The starting design was a helical minibinder of 84 residues, modelled against the 50S ribosomal protein L18e from the DPANN group. All structures and effects on binding described here were predicted by computer, and none was measured.

Target sequence: MNEISKTTLKKRSKNKTAPELVETISLALKNPAWLSVTKILSGPTRSFSAINLDNIDSKTKAGDTVLIPGKVLSKGELTKKLRIVALSFSEKVKEKVKESKSELVTILEEIKKNPKFEGIKLITNTK

Starting binder sequence: SRHSRFSARFYLTLFRRNLRELAEEVRAAGGTGAARRAAIRDGIQLAANVIEVFRDMSDDEEEREEATRQVLRYLGEFIALILQ

Computed backbone of the complex, before any changes:
């Protein structure tokens, strides 16, 4: 039998694991270029980034693809078109990015499109 | 030091699930020699990735070595299955 027990998966979900995070880690493990991100997502919650739009805007150039290993917050504005990859986005972020025509992508979706982690700038809380 | 929020058992469960998916891809491709070789390459890479994550889980060398032995055992079982 090569199927994982349903009981085991349910127990881990109840133990504070978001289902999308679990699937993201599972897919990232298949892709060695994503190991740095995998390690951050596998670590304690305090290692996740929570970064506002103004910080993203100040560190980027138009056309950049940037990855936040965590959540994007809505303080500030984006002045340019970006592809922003993150674990999650606040509702206000989803509204604000329409003006700059920026794209919001989950980490799970980005791994599927870009398994070799090409052209992505990693932005974390440190610095 | 680094801490994983998930147990070694959790990562071993994901590893086995991903190996099962590789085996299904071989069947979906018609079980060709090329499909089998690709699955073995991918399984070996997956095992290497999981072992690398284990290096960050704990400072306990024996815990890391036991997790590595389990990954290698499951990898061996997978390779045997693909080559049947």
């Amino acid at each position: 039998m090569n199927e994982i027990s349903k009981t085991t998966l349910k127990k881990r979900s109840k133990n504070k694991t978001a289902p999308e995070l679990v699937e993201t880690i599972s897919l990232a493990l298949k892709n060695p270029a994503w190991l740095s991100v995998t390690k951050i997502l596998s670590g304690p919650t305090r290692s996740f980034s929570a970064i506002n739009l103004d910080n993203i805007d100040s560190k980027t150039k138009a056309g950049d693809t940037v990855l936040i290993p965590g959540k994007v917050l809505s303080k500030g504005e984006l002045t340019k078109k970006l592809r922003i990859v993150a674990l999650s986005f606040s509702e206000k972020v989803k509204e604000k990015v329409k003006e700059s025509k920026s794209e919001l992508v989950t980490i799970l979706e980005e791994i599927k499109k870009n398994p070799k982690f090409e052209g992505i700038k990693l932005i974390t809380n440190t610095k | 030091s680094r801490h994983s929020r998930f147990s070694a058992r959790f990562y071993l469960t994901l590893f086995r699930r991903n190996l099962r998916e590789l085996a299904e891809e071989v069947r979906a491709a018609g079980g060709t020699g090329a499909a089998r070789r690709a699955a073995i390459r991918d399984g070996i890479q997956l095992a290497a990735n999981v072992i690398e994550v284990f290096r960050d889980m704990s400072d306990d060398e024996e815990e890391r070595e036991e997790a590595t032995r389990q990954v290698l055992r499951y990898l061996g079982e997978f390779i045997a299955l693909i080559l049947q």

The binder rested its first two helices and the loop preceding them against a largely helical face of the target. From the loop, R5 made a backbone hydrogen bond with target S42, and F6 lay against target L21, I25 and S42. Along helix 1, F10 touched target V22, Y11 hydrogen-bonded to target S42, and L14 covered target S26 and L29. Binder R17, N18 and E21 formed a polar strip facing target E23, S26 and K30.

On helix 2, binder L46, N49 and V50 gathered around target L29, while Q45 and N49 touched target P32. Binder E52 and D56 both formed salt bridges with target K39. Each new design was made from the baseline, meaning the best design so far, and compared with it.

## Design 1: F10Y

F10Y, in helix 1, was predicted to be very harmful. The phenylalanine had rested against target V22, whereas the tyrosine only grazed it, and binder L14 also lost contact with target S26. A hydroxyl is costly to bury without a partner, which may explain why tyrosine suited this nonpolar spot poorly.

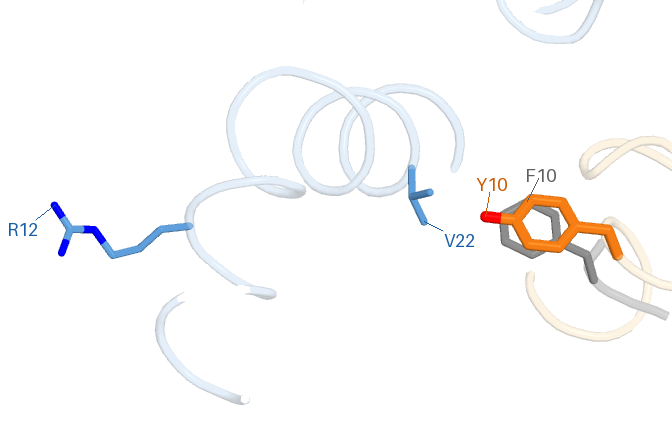
F10Y near target R12 and V22, with the old side chain gray, the new one orange and target residues blue. Dashes in these pictures mark polar contacts in a single prediction; a bond that most other predictions lack is treated as absent in the text.

## Design 2: E65R

With E65R, the modelled interaction stayed about the same. Neither side chain at this helix 3 position made lasting contact with the target, which probably explains why even a charge reversal mattered little. The starting design remained the baseline.

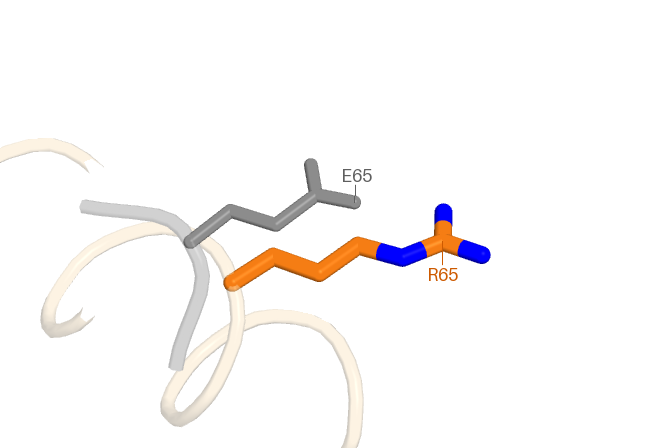
E65R, with no target residue close enough to draw.

## Design 3: D56S and M57Q

D56S and M57Q were made together in helix 2, and the modelled interface improved. The serine still touched target K39 but gave up the aspartate's salt bridge. The methionine had made no steady contact, whereas the glutamine hydrogen-bonded to the backbone of target K39 and G43 and lay against S42.

An amide can satisfy exposed backbone groups where a helix ends, a plausible source of the gain, but neither mutation was tested alone. Both entered the baseline.

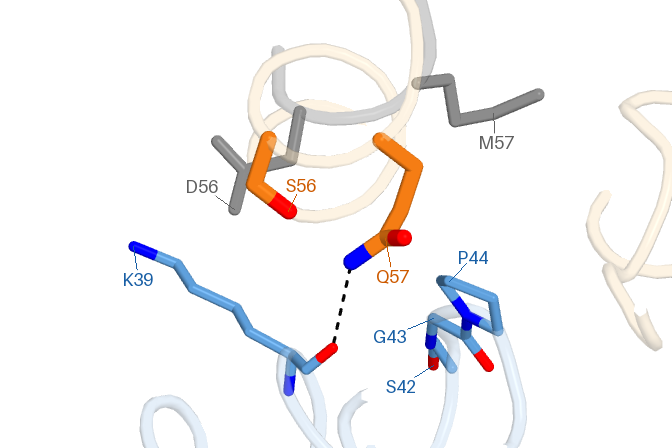
M57Q and D56S beside target K39, S42, G43 and P44.

## Design 4: A38R

A38R, in helix 2, was predicted to be harmless, though no help. Like the alanine, the arginine found no steady partner on the target. Elsewhere, binder R5 gained contact with target L21 and binder Q57 lost its hydrogen bond to target G43. The mutation was not kept.

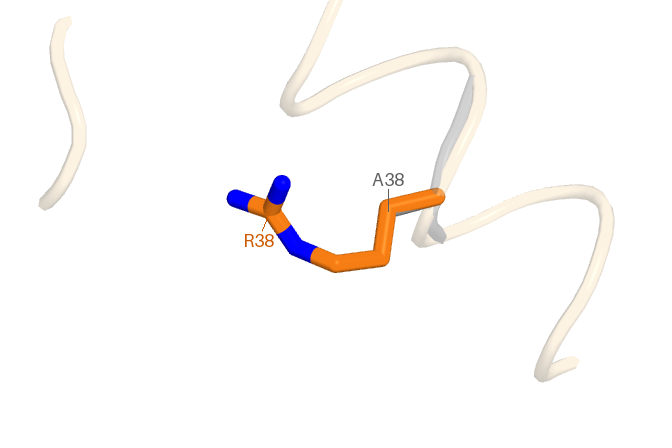
A38R, with the old binder laid onto the new pose and no target residue near enough to draw.

## Design 5: R17N and L46Y

The design combining R17N and L46Y was predicted to bind much worse. In the baseline, R17 formed a salt bridge with target E23 and a hydrogen bond with S26, while binder L46 sat against target L29. The variant could not be placed reliably on the target. Lost charge in helix 1, added bulk in helix 2, or both could have been responsible.

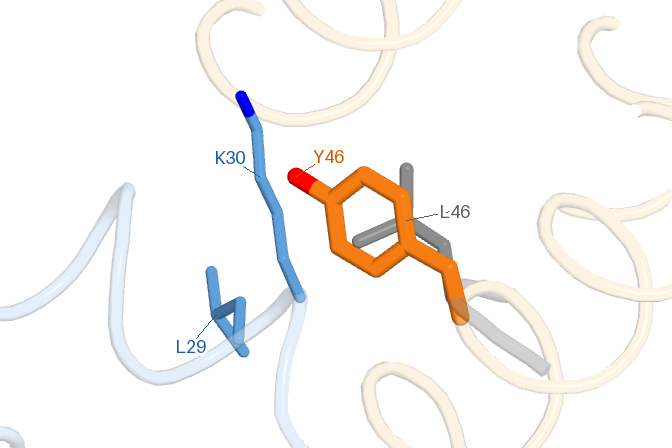
L46Y near target L29 and K30, with the variant laid onto the earlier design's pose.

## Design 6: Y11F

Y11F, in helix 1, made the modelled interaction stronger. The tyrosine had hydrogen-bonded to target S42, including its backbone, and the phenylalanine kept only the close contact with that residue.

Losing hydrogen bonds need not be costly, since an interface hydroxyl must first give up its bonds to water. Binder Q57 may also have met the polar needs of this area already, although the contacts alone do not explain the gain. Y11F joined the baseline.

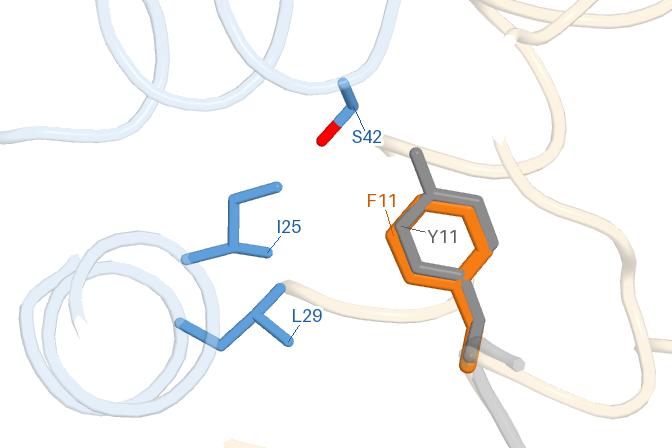
Y11F among target I25, L29 and S42.

## Design 7: R17F and E52D

When R17F was paired with E52D, the modelled interface deteriorated. The phenylalanine made no steady contact, so the arginine's links to target E23 and S26 disappeared. The shorter aspartate kept the salt bridge with target K39 but no longer nestled against L35 and K39. Both positions lost something, and the cost could not be assigned to either.

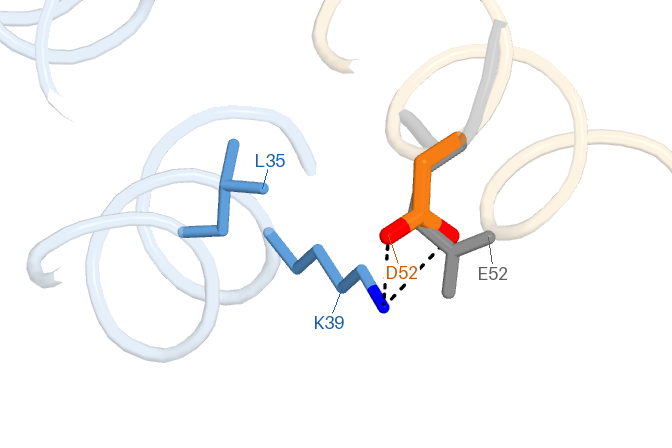
E52D near target L35 and K39, with the old binder laid onto the new pose.

## Design 8: R17E

On its own, R17E was predicted to be harmful. The glutamate replaced neither the salt bridge with target E23 nor the hydrogen bond with S26, and binder R5 lost its backbone bond to target S42. This design isolated position 17 and suggested that a long, positive side chain suits the site, something asparagine, phenylalanine and glutamate all fail to supply.

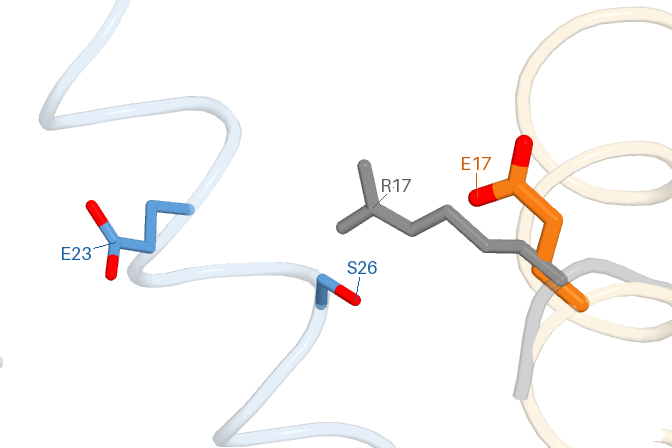
R17E facing target E23 and S26.

## Design 9: N49F

After N49F, in helix 2, the modelled interaction became far weaker. The asparagine had hydrogen-bonded to the backbone of target L29 while fitting against P32 and L35. With phenylalanine, no trustworthy binding arrangement emerged. The small amide probably helped fix the binder's position, a job that a bulky ring with no hydrogen-bond donor could not do.

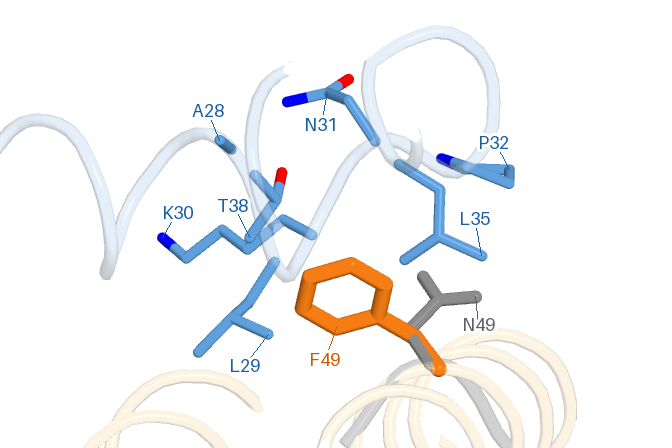
N49F laid onto the earlier design's pose, near target L29, P32, L35 and their neighbors.

## Design 10: R55G

R55G, also in helix 2, was predicted to be helpful. Neither residue made steady contact with the target. Nearby, binder V53 gained contacts with target L29 and T38, while binder E52 lost target L35 and binder S4 lost a hydrogen bond to the backbone of target S42.

Glycine usually destabilizes a helix, and a small adjustment in how this helix sat is only a tentative explanation. R55G was carried into the baseline.

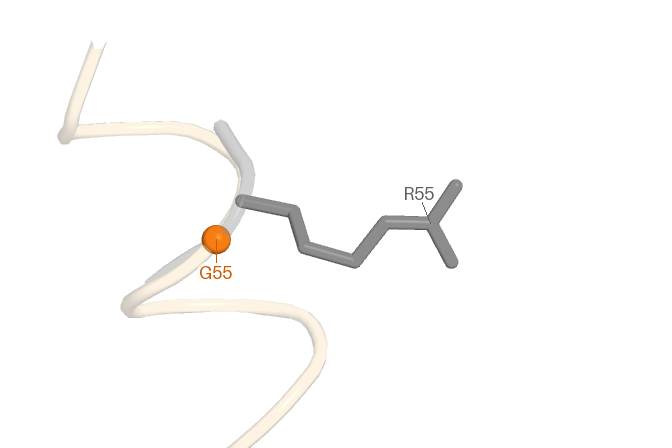
R55G, with no target residue within drawing distance.

## Design 11: E21M

With E21M in helix 1, the modelled interface deteriorated sharply. The glutamate had formed a salt bridge with target K30, which the methionine merely brushed. Binder N18 picked up a hydrogen bond to that lysine but lost its bond to the backbone of target S26, and binder R17 lost its salt bridge with target E23. The charge pair apparently helped align the whole polar strip.

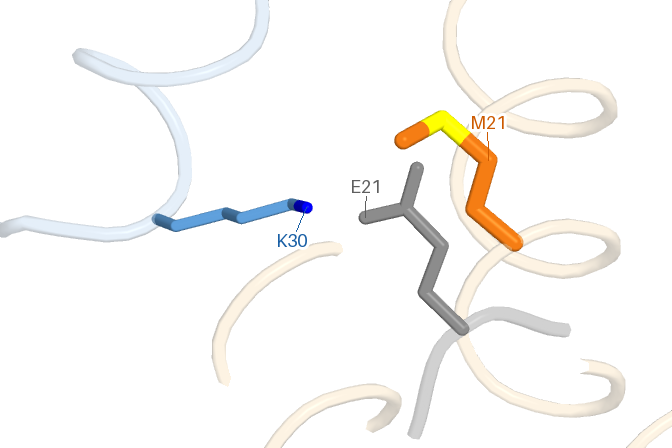
E21M beside target K30.

## Design 12: V50L

The V50L design was predicted to bind far worse. Both side chains touched target L29 from helix 2, but with leucine present, binder L14 lost its own contact with L29 and binder N18 lost its bond to the backbone of target S26. The extra carbon may have crowded a snug site and displaced helix 1.

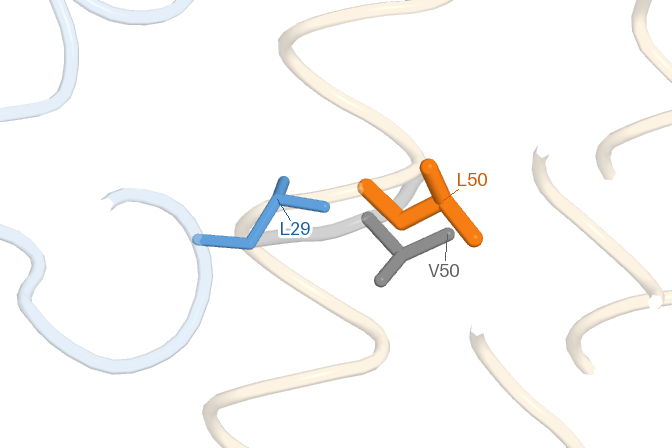
V50L against target L29.

## Design 13: Q45Y

Q45Y, in helix 2, weakened the modelled interaction. The glutamine had lain against target P32, but the tyrosine hardly reached it, and binder N49 lost contact with target L35. New contacts from binder R9 and F10 to target I4 and L9 did not compensate. Aromatic rings often stack well on proline, but here the flexible glutamine seemed to fit better.

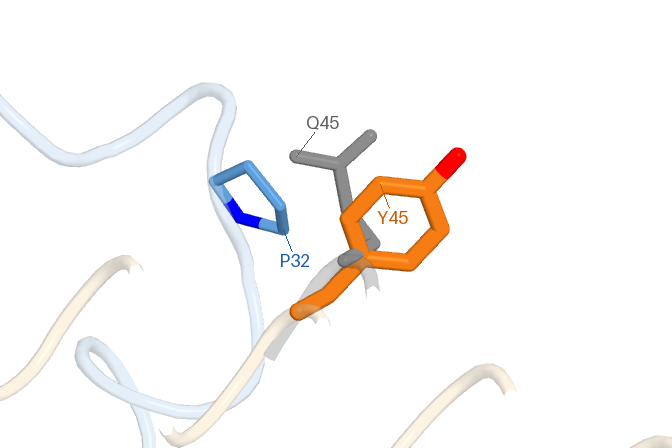
Q45Y next to target P32.

## Design 14: N18L

N18L, in helix 1, was predicted to do substantial harm. The asparagine had hydrogen-bonded to target S26, including its backbone, and rested against K30. The leucine variant had no dependable placement on the target. Leucine is similar in size but cannot make those bonds, so polarity was probably what mattered.

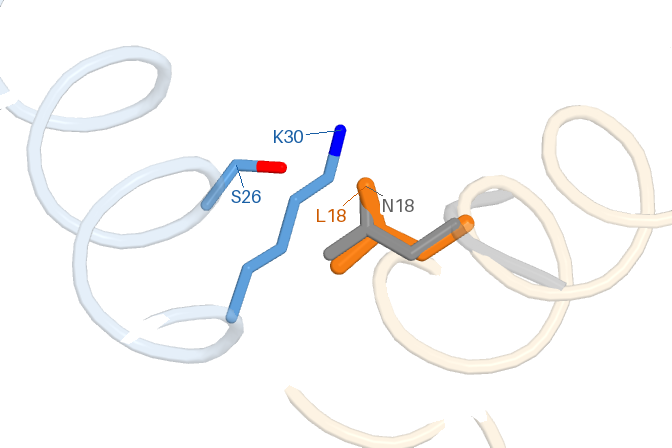
N18L near target S26 and K30, with the variant laid onto the earlier design's pose.

## Design 15: N49F and E52Y

Combining N49F with E52Y left the modelled interaction much weaker. The mutations removed the amide that bonded to the backbone of target L29 and the charge that paired with target K39, and the binder's position became uncertain. N49F alone had already had this effect on an earlier baseline, so little could be learned about E52Y.

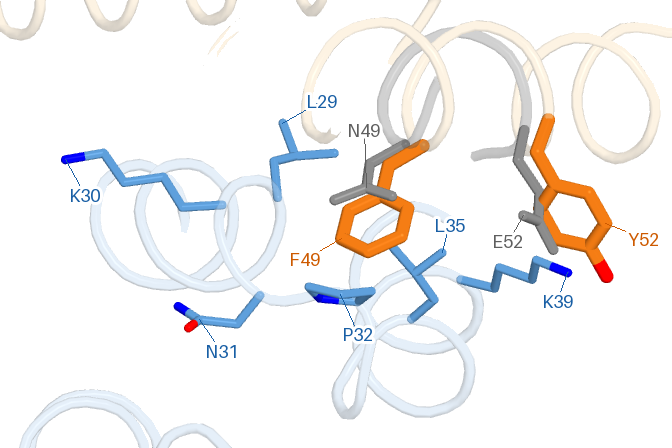
N49F and E52Y laid onto the earlier design's pose, near target L29 through P32, L35 and K39.

## Design 16: L46V

L46V was predicted to be harmful. The leucine had lain against target L29 and K30, but the binder now adopted a different pose, with the valine touching target G43 and P44. Leucine's size and shape may help hold the original arrangement, which would also fit the earlier, less clear-cut result involving L46Y.

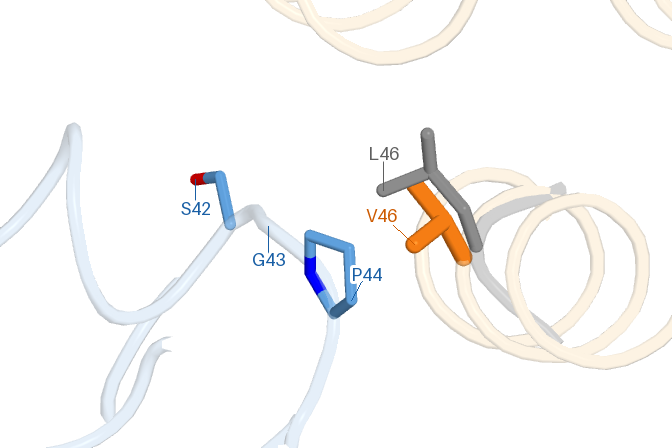
L46V near target S42, G43 and P44, with the old binder laid onto the new pose.

## Design 17: N49D and V53L

With N49D and V53L together, the modelled interface deteriorated severely, and no convincing pose was found. Aspartate is shaped like asparagine but, like phenylalanine, cannot donate a hydrogen bond to the backbone of target L29. Leucine might also have crowded the space where binder V53 met target L29 and T38. Their separate effects remained unknown.

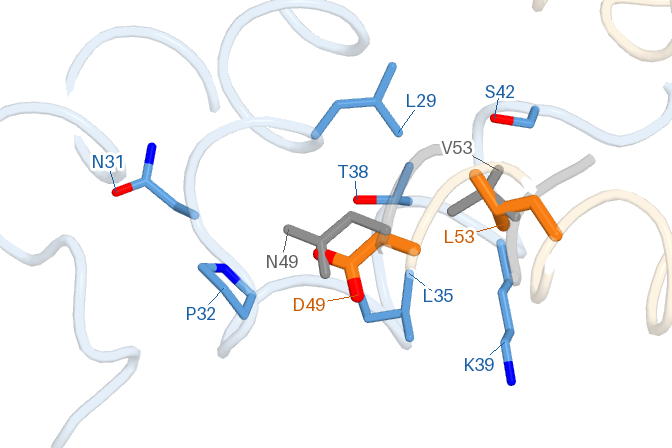
N49D and V53L near target L29, P32, L35, T38, K39 and S42.

## Design 18: F6L

F6L, in the loop before helix 1, left predicted binding essentially unchanged. The leucine lost the ring's contacts with target L21 and I25, but still touched S42 and made a backbone hydrogen bond with it. Binder F11 and V53 gained contacts with target L29 and K39 respectively, while binder R5 lost its bond to target T45. These changes may have balanced out, and the baseline kept F6.

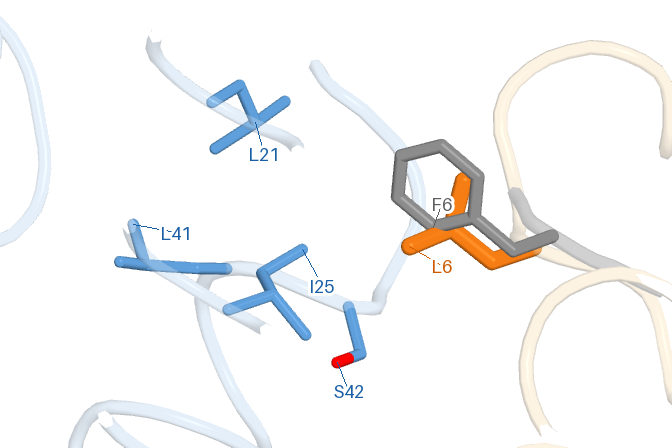
F6L near target L21, I25, L41 and S42.

## The final design

Design 10 was the best overall, carrying Y11F, R55G, D56S and M57Q. Its interface was modelled with confidence, and it was predicted to bind far better than the starting design.

Final binder sequence: SRHSRFSARFFLTLFRRNLRELAEEVRAAGGTGAARRAAIRDGIQLAANVIEVFGSQSDDEEEREEATRQVLRYLGEFIALILQ

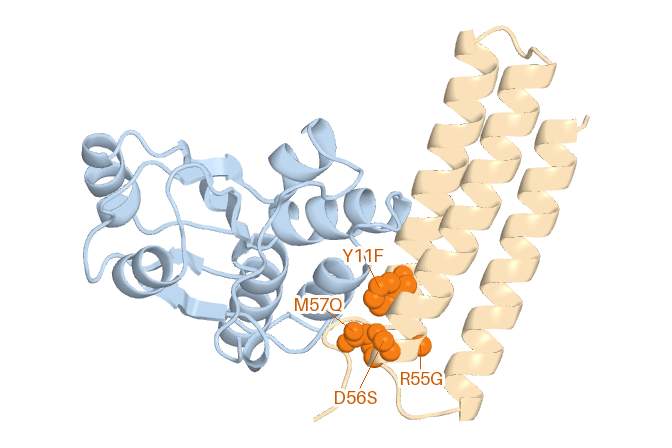
The final complex, with the target pale blue, the binder pale orange and side chains that differ from the start shown as orange spheres.

## What this target wants from a binder

The predictions favored a closely fitted nonpolar center, with binder L14, L46, V50 and V53 around target L29 and binder F10 against target V22 and I25. Phenylalanine was preferred to tyrosine at both 10 and 11, while position 6 tolerated leucine.

Around that center, they favored specific polar partners: binder R17 for target E23, E21 for target K30, and small amides at 18 and 49 for target S26 and the L29 backbone. Glutamine suited position 45, beside target P32. Near target K39 and G43, the favored combination kept binder E52 and added S56 with Q57. Glycine at 55 helped for unclear reasons, while arginine at 38 or 65, away from the contacts, offered nothing.

The predictions argued against enlarging V50, shortening L46, removing the complementary charges at 17 and 21, or replacing the amides at 18, 45 and 49 with hydrophobic or aromatic side chains.